An aromatic ring stood out at the binding site: a phenylalanine on a target helix, flanked by glutamines and lying near an arginine and a histidine. The target was a RimJ/RimL family protein N-acetyltransferase from Alphaproteobacteria, and the binder was a 72-residue minibinder. All structures and binding outcomes were computational predictions, and none was measured.

Target sequence: MSATTVSDVRATVLPPVPPDLAARGLGLRPETAQDQDFLRTLYVSVRWEELAAAEWSDDAKVGFLSQQFIFQTRHYKTHYAGAAWGIITDGGDPVGRLYLHQGPSDLRIIDISLLPSHRGQGIGAGFIRAVFAQGAVAGTGVSIHVEMFNHAARRLYERLGFVQTGDDKGVHRRMDWFPPST

Starting binder: DRRRRDVDEIKIVARAFRELLKWMRDYLDEDDDDDDIDELYNVYANEYQKLVAELKRLDDDDDDDDVFFFLF

Folding the sequences together gives this model.
């Protein structure tokens, strides 16, 4: 036997940009080190309203969320070897992220988010549908976790065909999309 | 009505702290000689305890057991 008995971990690839989103000038590329300031800004913009009840200065809120971003990044990079770390772009400018990991039984959306200027325009839904196509080709469903209090995201995922699959009593809920039966 | 909305907003902030503290604890368990992060952890842990105490006061005034169950 040759030395090929060790199973290779295949790197997750980013999906192609859907043609209708590409026609609108949207792109998707791997992140680089130069994206870290953008990703921090994106994270702060996504989580800002969660701190509405905190009686802190804006600088203190930015500091807290910046620490959350640092430790979330460490957590993702430690736990998802071989993941695709995507930057969503508009005319080449970063406007969001799409993080994916292809496991043996599911294609996980680790994170999908957009700057406020790009929300509510079907961009997220379009990229999620591209991920559905990729999961179906790989022979798996697609999974995501959504925070229990994020009802807008939950409703969007349900409209796209995700169903709740975990009885998670914590602060997050697992949802899965299953490819249609052939 | 307003009181229940305030409780829900405080829960969201408390959850953000709990999530960060969990990740910081995992880091500190791997590198227990990082004094700067250990100090920051204690600052955030103290802020978290203030939020829990506030939720307990609001639950006692409102006699709302759901607040305690959600947190624990």
């Amino acid at each position: 036997m040759s030395a090929t008995t060790v199973s290779d971990v295949r790197a997750t690839v980013l999906p192609p940009v859907p043609p209708d989103l590409a026609a609108r000038g949207l792109g998707l590329r791997p992140e680089t080190a130069q994206d870290q300031d953008f990703l921090r800004t994106l994270y702060v913009s996504v989580r800002w309203e969660e701190l509405a009840a905190a009686e802190w200065s804006d600088d203190a809120k930015v500091g807290f969320l910046s620490q959350q971003f640092i430790f979330q990044t460490r957590h993702y990079k430690t736990h998802y070897a071989g993941a695709a770390w995507g930057i969503i772009t508009d005319g080449g400018d970063p406007v969001g992220r799409l993080y994916l990991h292809q496991g043996p039984s599911d294609l996980r959306i680790i994170d999908i988010s957009l700057l406020p200027s790009h929300r509510g325009q079907g961009i997220g839904a379009g990229f999620i549908r591209a991920v559905f196509a990729q999961g179906a080709v790989a022979g798996t469903g697609v999974s995501i976790h959504v925070e229990m209090f994020n009802h807008a995201a939950r409703r969007l995922y349900e409209r796209l065909g995700f169903v709740q699959t975990g009885d998670d009593k914590g602060v997050h809920r697992r949802m899965d999309w299953f490819p249609p039966s052939t | 009505d307003r009181r229940r909305r305030d409780v829900d907003e405080i829960k969201i902030v408390a959850r953000a702290f709990r999530e960060l503290l969990k990740w910081m604890r995992d880091y500190l368990d791997e590198d227990d000689d990082d004094d700067d992060i250990d100090e920051l952890y204690n600052v955030y842990a103290n802020e978290y305890q203030k939020l829990v105490a506030e939720l307990k006061r609001l639950d006692d005034d409102d006699d709302d057991d759901d607040v305690f169950f959600f947190l624990f």

In the starting model, the binder's first helix ran across that ring, target Phe71, and the neighbouring Phe64, while its second helix touched both. Each step was compared with the parent, the best design up to that point.

## Step 1: R18I

Against the parent, R18I sharply lowered predicted affinity. Binder Arg18, in the first helix, had no stable contact with the target, yet the isoleucine variant could not be placed reliably. The contacts did not explain the loss.

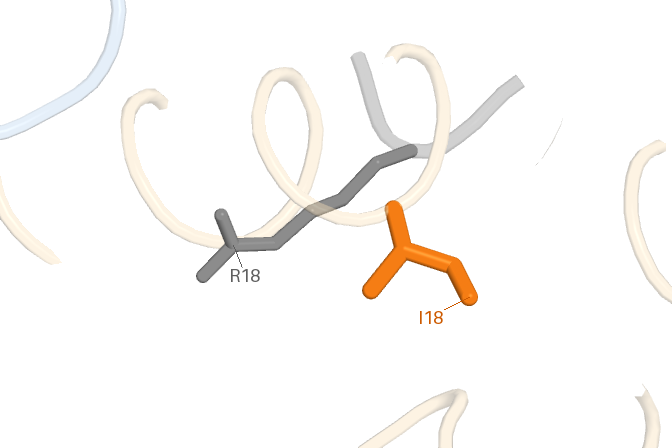
R18I, with no target residue near enough to draw; close-ups show old side chains in gray, new ones in orange and target residues in blue. Only one of the repeated predictions is pictured each time, with dashes for its possible hydrogen bonds; the text counts only contacts that most of the models share.

## Step 2: W23Y

For W23Y, the computed binding call was much weaker than for the parent. Binder Trp23, in the first helix, had rested against target Phe71, Gln72 and His75, and the variant had no dependable pose. The smaller ring may have covered too little of this patch in this background.

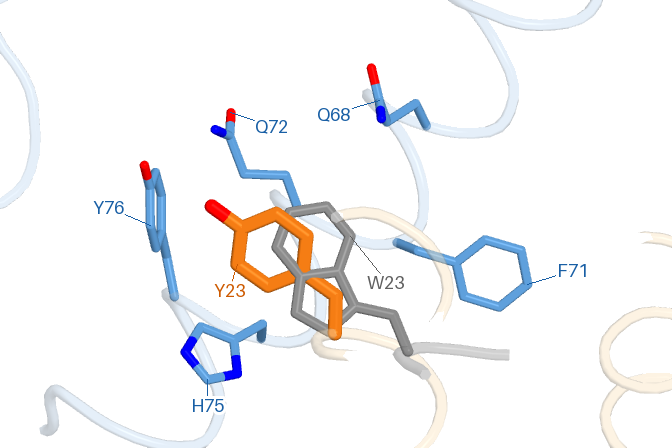
W23Y beside target Phe71, Gln72 and His75.

## Step 3: L20V and Y44W

When L20V and Y44W were introduced, predicted binding was greatly weakened. Binder Leu20 had nestled among target Phe64, Gln67, Gln68 and Phe71, while Tyr44 reached Phe64 and Gln67 from the second helix. No trustworthy complex emerged. Valine may have been too short or tryptophan too bulky, but the two were not separated.

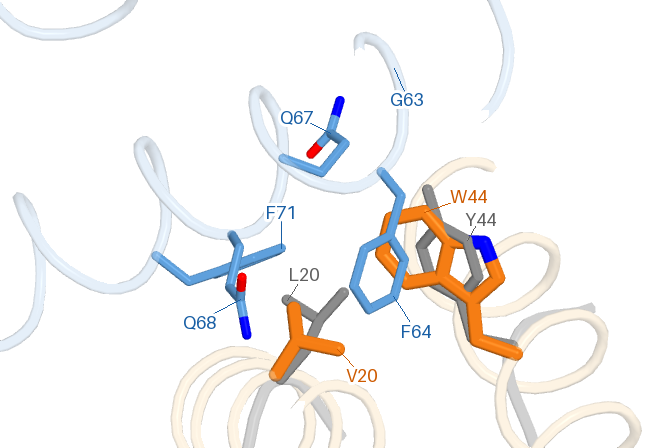
L20V and Y44W near target Phe64, Gln67, Gln68 and Phe71.

## Step 4: I10E and R15K

Computationally, the binder carrying I10E and R15K bound far less favorably than the parent. In the first helix, binder Ile10 had only grazed target Ala53, while Arg15 touched target Val171 and lay near the like-charged Arg47. Lysine kept that positive charge, and glutamate made a nonpolar position acidic. The variant's pose was uncertain, and neither mutation could be singled out.

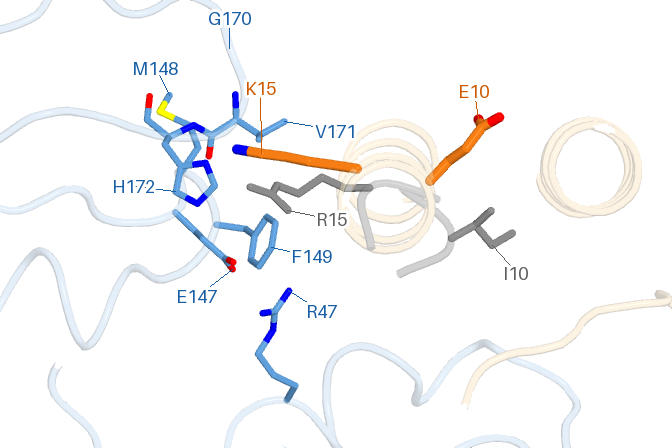
I10E and R15K on the parent's pose, with target Arg47, Phe149 and Val171.

## Step 5: E19I and I37V

E19I with I37V cut predicted affinity steeply. Binder Glu19 had formed a salt bridge with target Arg47 and a hydrogen bond with Gln68, though it lay near the acidic Glu147. Binder Ile37, in the second helix, had touched target Phe71. No reliable pose remained. Isoleucine could make neither polar bond, a plausible cause, although the shortening at position 37 may also have contributed.

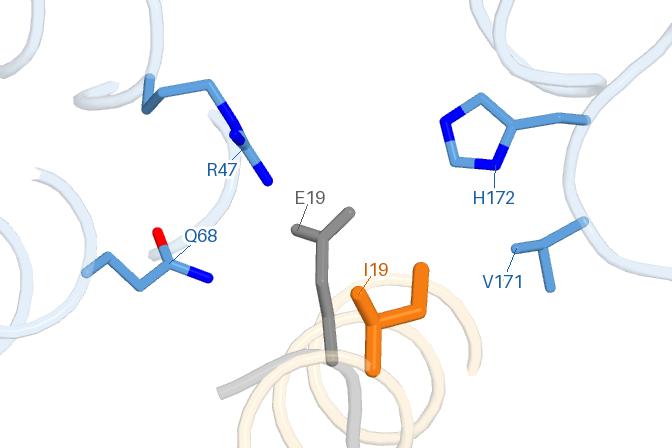
E19I on the parent's pose, with target Arg47 and Gln68.

## Step 6: E9F and L20Y

The predicted call for E9F and L20Y was a large loss of binding, with no credible placement. Binder Glu9 had merely brushed target Ala53, whereas Leu20 sat between target Phe64 and Phe71. Together with step 3, this suggested a space sized for leucine, though both replacements came with a second mutation.

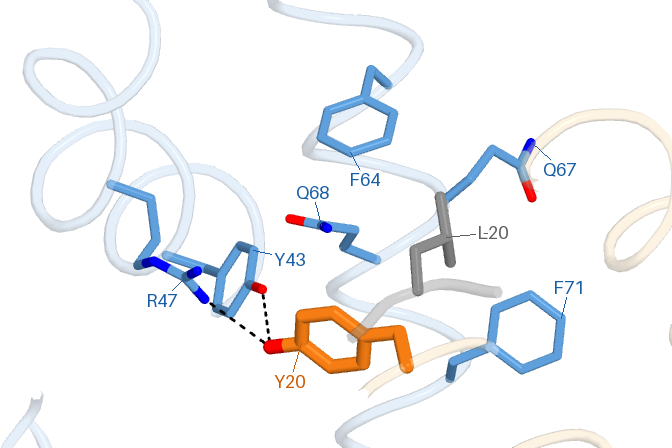
L20Y among target Phe64, Gln67, Gln68 and Phe71.

## Step 7: D26E

When D26E was introduced, modelled binding improved. Binder Asp26, late in the first helix, had made no lasting contact. Glu26 hydrogen-bonded to target His75 and His79 and lay against the latter, so the extra methylene probably brought the carboxylate within reach. Binder Val13 lost its contact with target Leu51, and binder Tyr44 its contact with target Gln67. This variant became the parent.

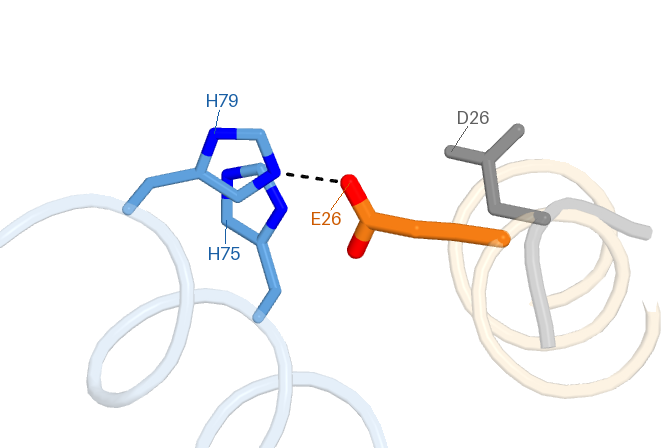
D26E beside target His75 and His79.

## Step 8: V13R and R15N

Computationally, the binder with V13R and R15N bound much worse than the parent and could not be positioned with confidence. Binder Val13 had touched target Ala53, and Arg15 had lain against target Phe149 and Val171. Those partners were nonpolar and may have suited a new charge or a short amide poorly.

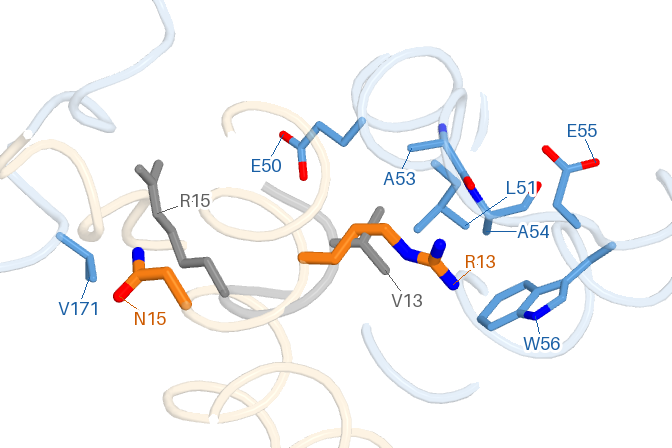
V13R and R15N on the parent's pose, with target Leu51, Ala53, Trp56 and Val171.

## Step 9: V13L and W23Y

V13L together with W23Y raised predicted affinity. Binder Val13 had reached only target Ala53, whereas Leu13 spanned Leu51, Ala53 and Ala54. Binder Tyr23 kept the tryptophan's partners, target Phe71, Gln72 and His75, while Glu26 lost touch with His79.

The longer aliphatic side chain appeared to suit its nonpolar patch, but its contribution was not isolated. Since W23Y alone had fared badly in step 2, tolerance of tyrosine seemed to depend on Leu13, Glu26 or both. Both mutations were carried forward.

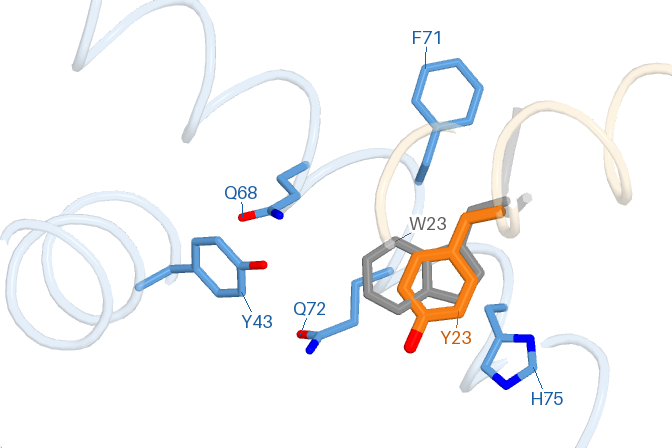
W23Y with target Phe71, Gln72 and His75.

## Step 10: D65L

For D65L, the computed binding call was unchanged. Neither aspartate nor leucine at this position in the binder's third helix engaged the target, consistent with the neutral result. Binder Arg18 gained a contact with target Val171, but the parent was retained.

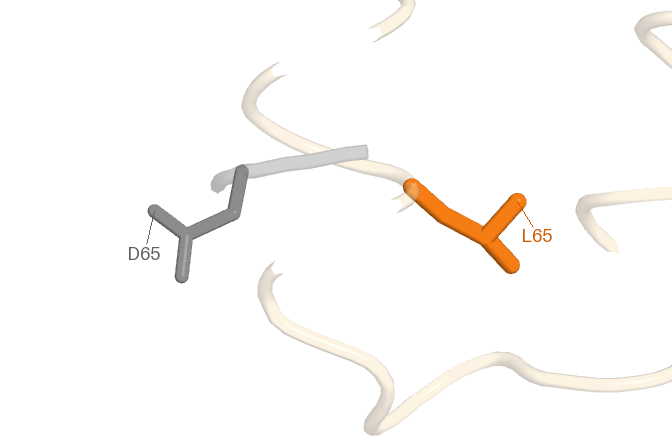
D65L, with the old binder laid onto the new pose and no target residue near enough to draw.

## Step 11: E26M

When E26M was introduced, predicted binding fell heavily. Binder Glu26 had hydrogen-bonded to target His75, and the methionine variant had no reliable pose. Methionine offered length without a carboxylate, suggesting that the histidine end of the site favored a polar partner.

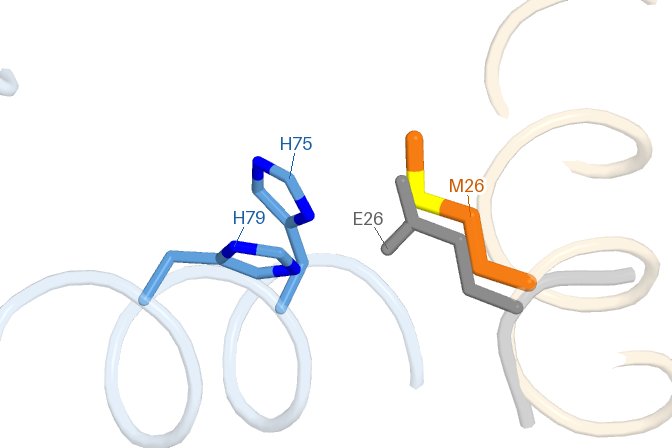
E26M on the parent's pose, with target His75 and His79.

## Step 12: E26I and L40A

Computationally, the binder carrying E26I and L40A bound very unfavorably relative to the parent, and its placement was uncertain. Isoleucine could not replace the hydrogen bond from binder Glu26 to target His75. Binder Leu40, in the second helix, had only skimmed target Gln67. Given step 11, losing the carboxylate could have been enough, though an effect of L40A was not excluded.

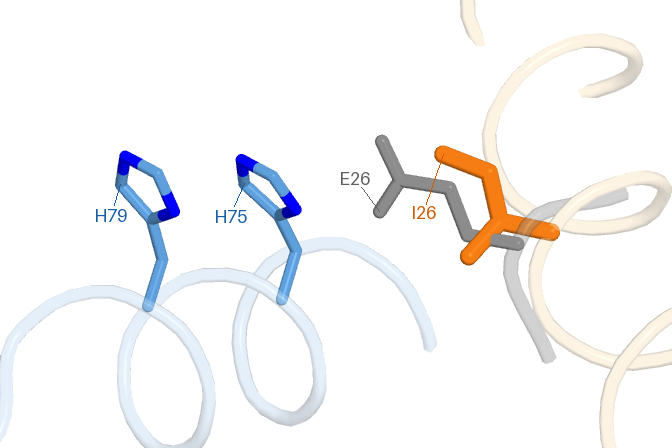
E26I beside target His75 and His79.

## Step 13: R15F

R15F kept predicted affinity near baseline. Binder Arg15 had touched target Val171, and Phe15 extended this to Phe149 and His172. Binder Glu9 also met target Ala52, and Glu26 regained its hydrogen bond to His79. The wider contact brought no clear benefit, and the mutation was not kept.

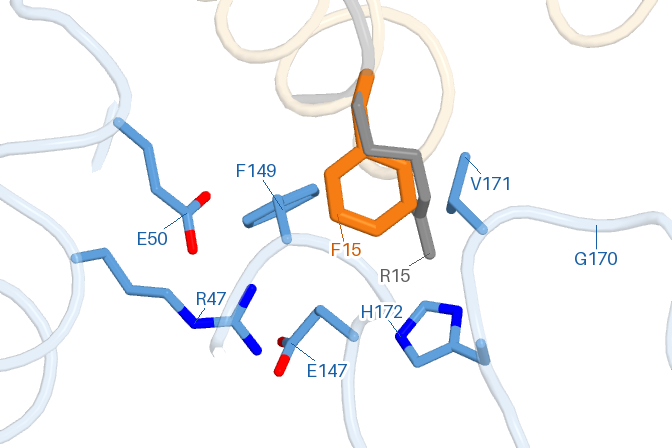
R15F near target Phe149, Val171 and His172.

## Step 14: Y23R and Y44F

The predicted call for Y23R with Y44F was far weaker binding, without a dependable pose. Binder Tyr23 had covered target Phe71, Gln72 and His75, and Tyr44 had touched target Phe64. Replacing a ring with a flexible cation near target Arg74 seemed the more disruptive change, but the lost hydroxyl at position 44 may have mattered too.

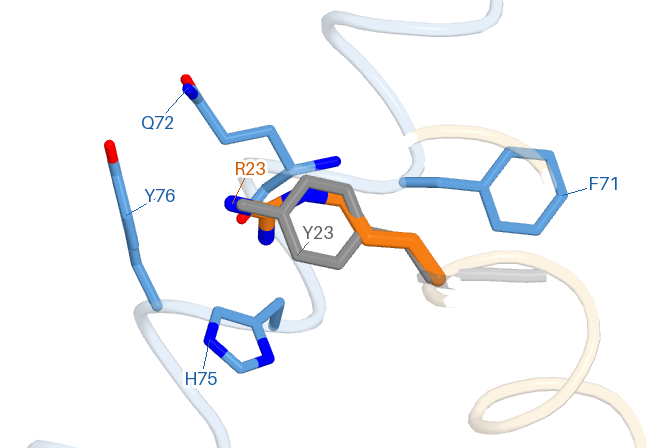
Y23R on the parent's pose, with target Phe71, Gln72 and His75.

## Step 15: R15A and D31N

When R15A and D31N were introduced, modelled binding improved. Binder Ala15 kept the arginine's contact with target Val171. In the loop after the first helix, Asp31 had made no stable contact, and Asn31 only grazed target Arg74. Binder Glu26 again hydrogen-bonded to target His79, and Phe69 in the third helix settled against target Met148 and Lys169.

Removing a long cation near target Arg47 may have eased the fit, although R15F had also removed that charge without a gain. Neither mutation was tested alone, and both passed into the new parent.

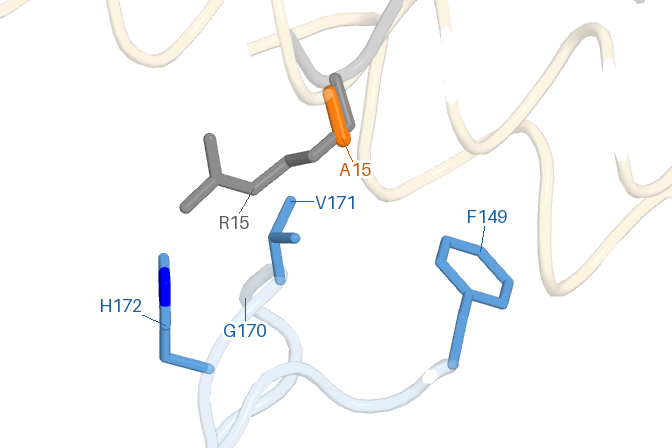
R15A near target Phe149, Val171 and His172.

## Step 16: L51F and L71R

Computationally, the binder with L51F and L71R bound less favorably than the parent. Binder positions 51 and 71, in the second and third helices, had no stable target contact before or after. Binder Arg18 picked up target Val171, but Phe69 left target Met148 and Lys169, suggesting an indirect shift of the third helix.

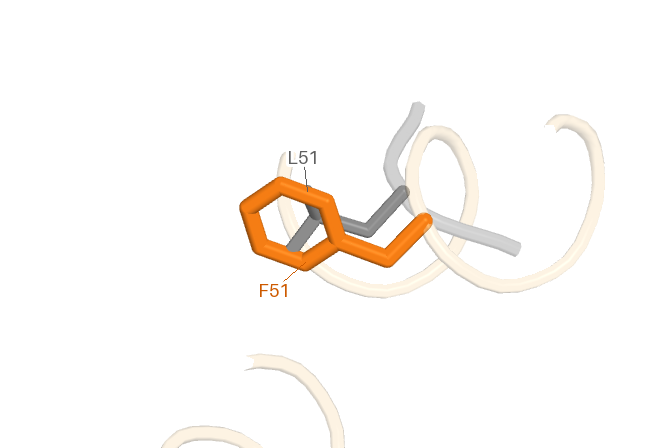
L51F in the binder, with no target residue near enough to draw.

## Step 17: Y44F and L51F

Y44F with L51F lowered predicted affinity. Binder Phe44 touched target Phe64 as the tyrosine had, and position 51 stayed clear of the target. However, binder Phe69 lost target Met148, and Phe70 lost target Phe149. Both variants containing L51F thus shed third-helix contacts, hinting that the ring disturbed the binder's own packing, though it was never tested alone.

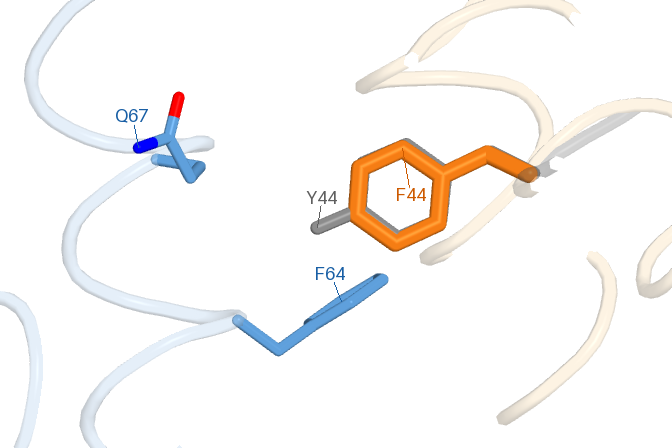
Y44F beside target Phe64 and Gln67.

## Step 18: Y27K and Y44R

For Y27K and Y44R, the computed call was a severe weakening, and no reliable complex formed. Binder Tyr27 had lain against target Phe71 and Arg74, and Tyr44 against target Phe64. The pair probably stripped aromatic cover from both phenylalanines while placing a positive charge near Arg74.

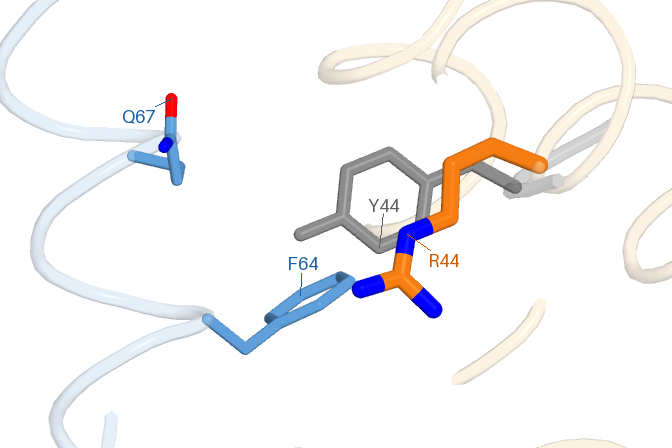
Y44R on the parent's pose, with target Phe64 and Gln67.

## Final design and site preferences

The best design came from step 15 and carried V13L, R15A, W23Y, D26E and D31N. Its interface was modelled with confidence, and it was predicted to bind far better than the starting binder.

Final binder: DRRRRDVDEIKILAAAFRELLKYMREYLDENDDDDDIDELYNVYANEYQKLVAELKRLDDDDDDDDVFFFLF

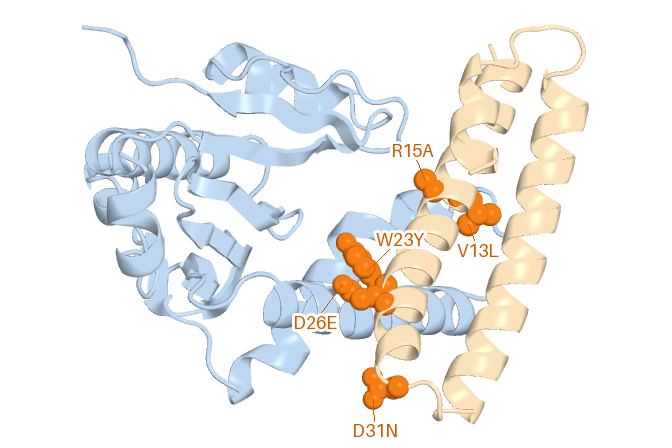
The final complex, with the target in pale blue, the binder in pale orange and side chains that differ from the start as orange spheres.

The predictions favored a nonpolar and aromatic centre. Binder Ala16, Phe17, Leu20 and Tyr44 covered target Phe64, while Leu20, Met24, Ile37 and the rings at positions 23 and 27 surrounded target Phe71. Whether tyrosine could replace tryptophan at position 23 depended on the background.

Around that centre, the models favored acidic binder residues: Glu19 for target Arg47 and, with the clearest single-mutation support, Glu26 for target His75 and His79. Binder Leu13 suited the target's Leu51, Ala53 and Ala54 patch, and alanine sufficed at position 15 against target Val171. Binder Phe69 and Phe70 added contacts with target Met148, Lys169 and Phe149.

The predictions argued against nonpolar residues at binder positions 19 and 26, resizing Leu20, and exchanging the central rings for cations, although most of that evidence came from paired mutations. They also called for caution at binder Arg18 and Leu51, where mutations accompanied predicted losses despite little or no direct contact with the target.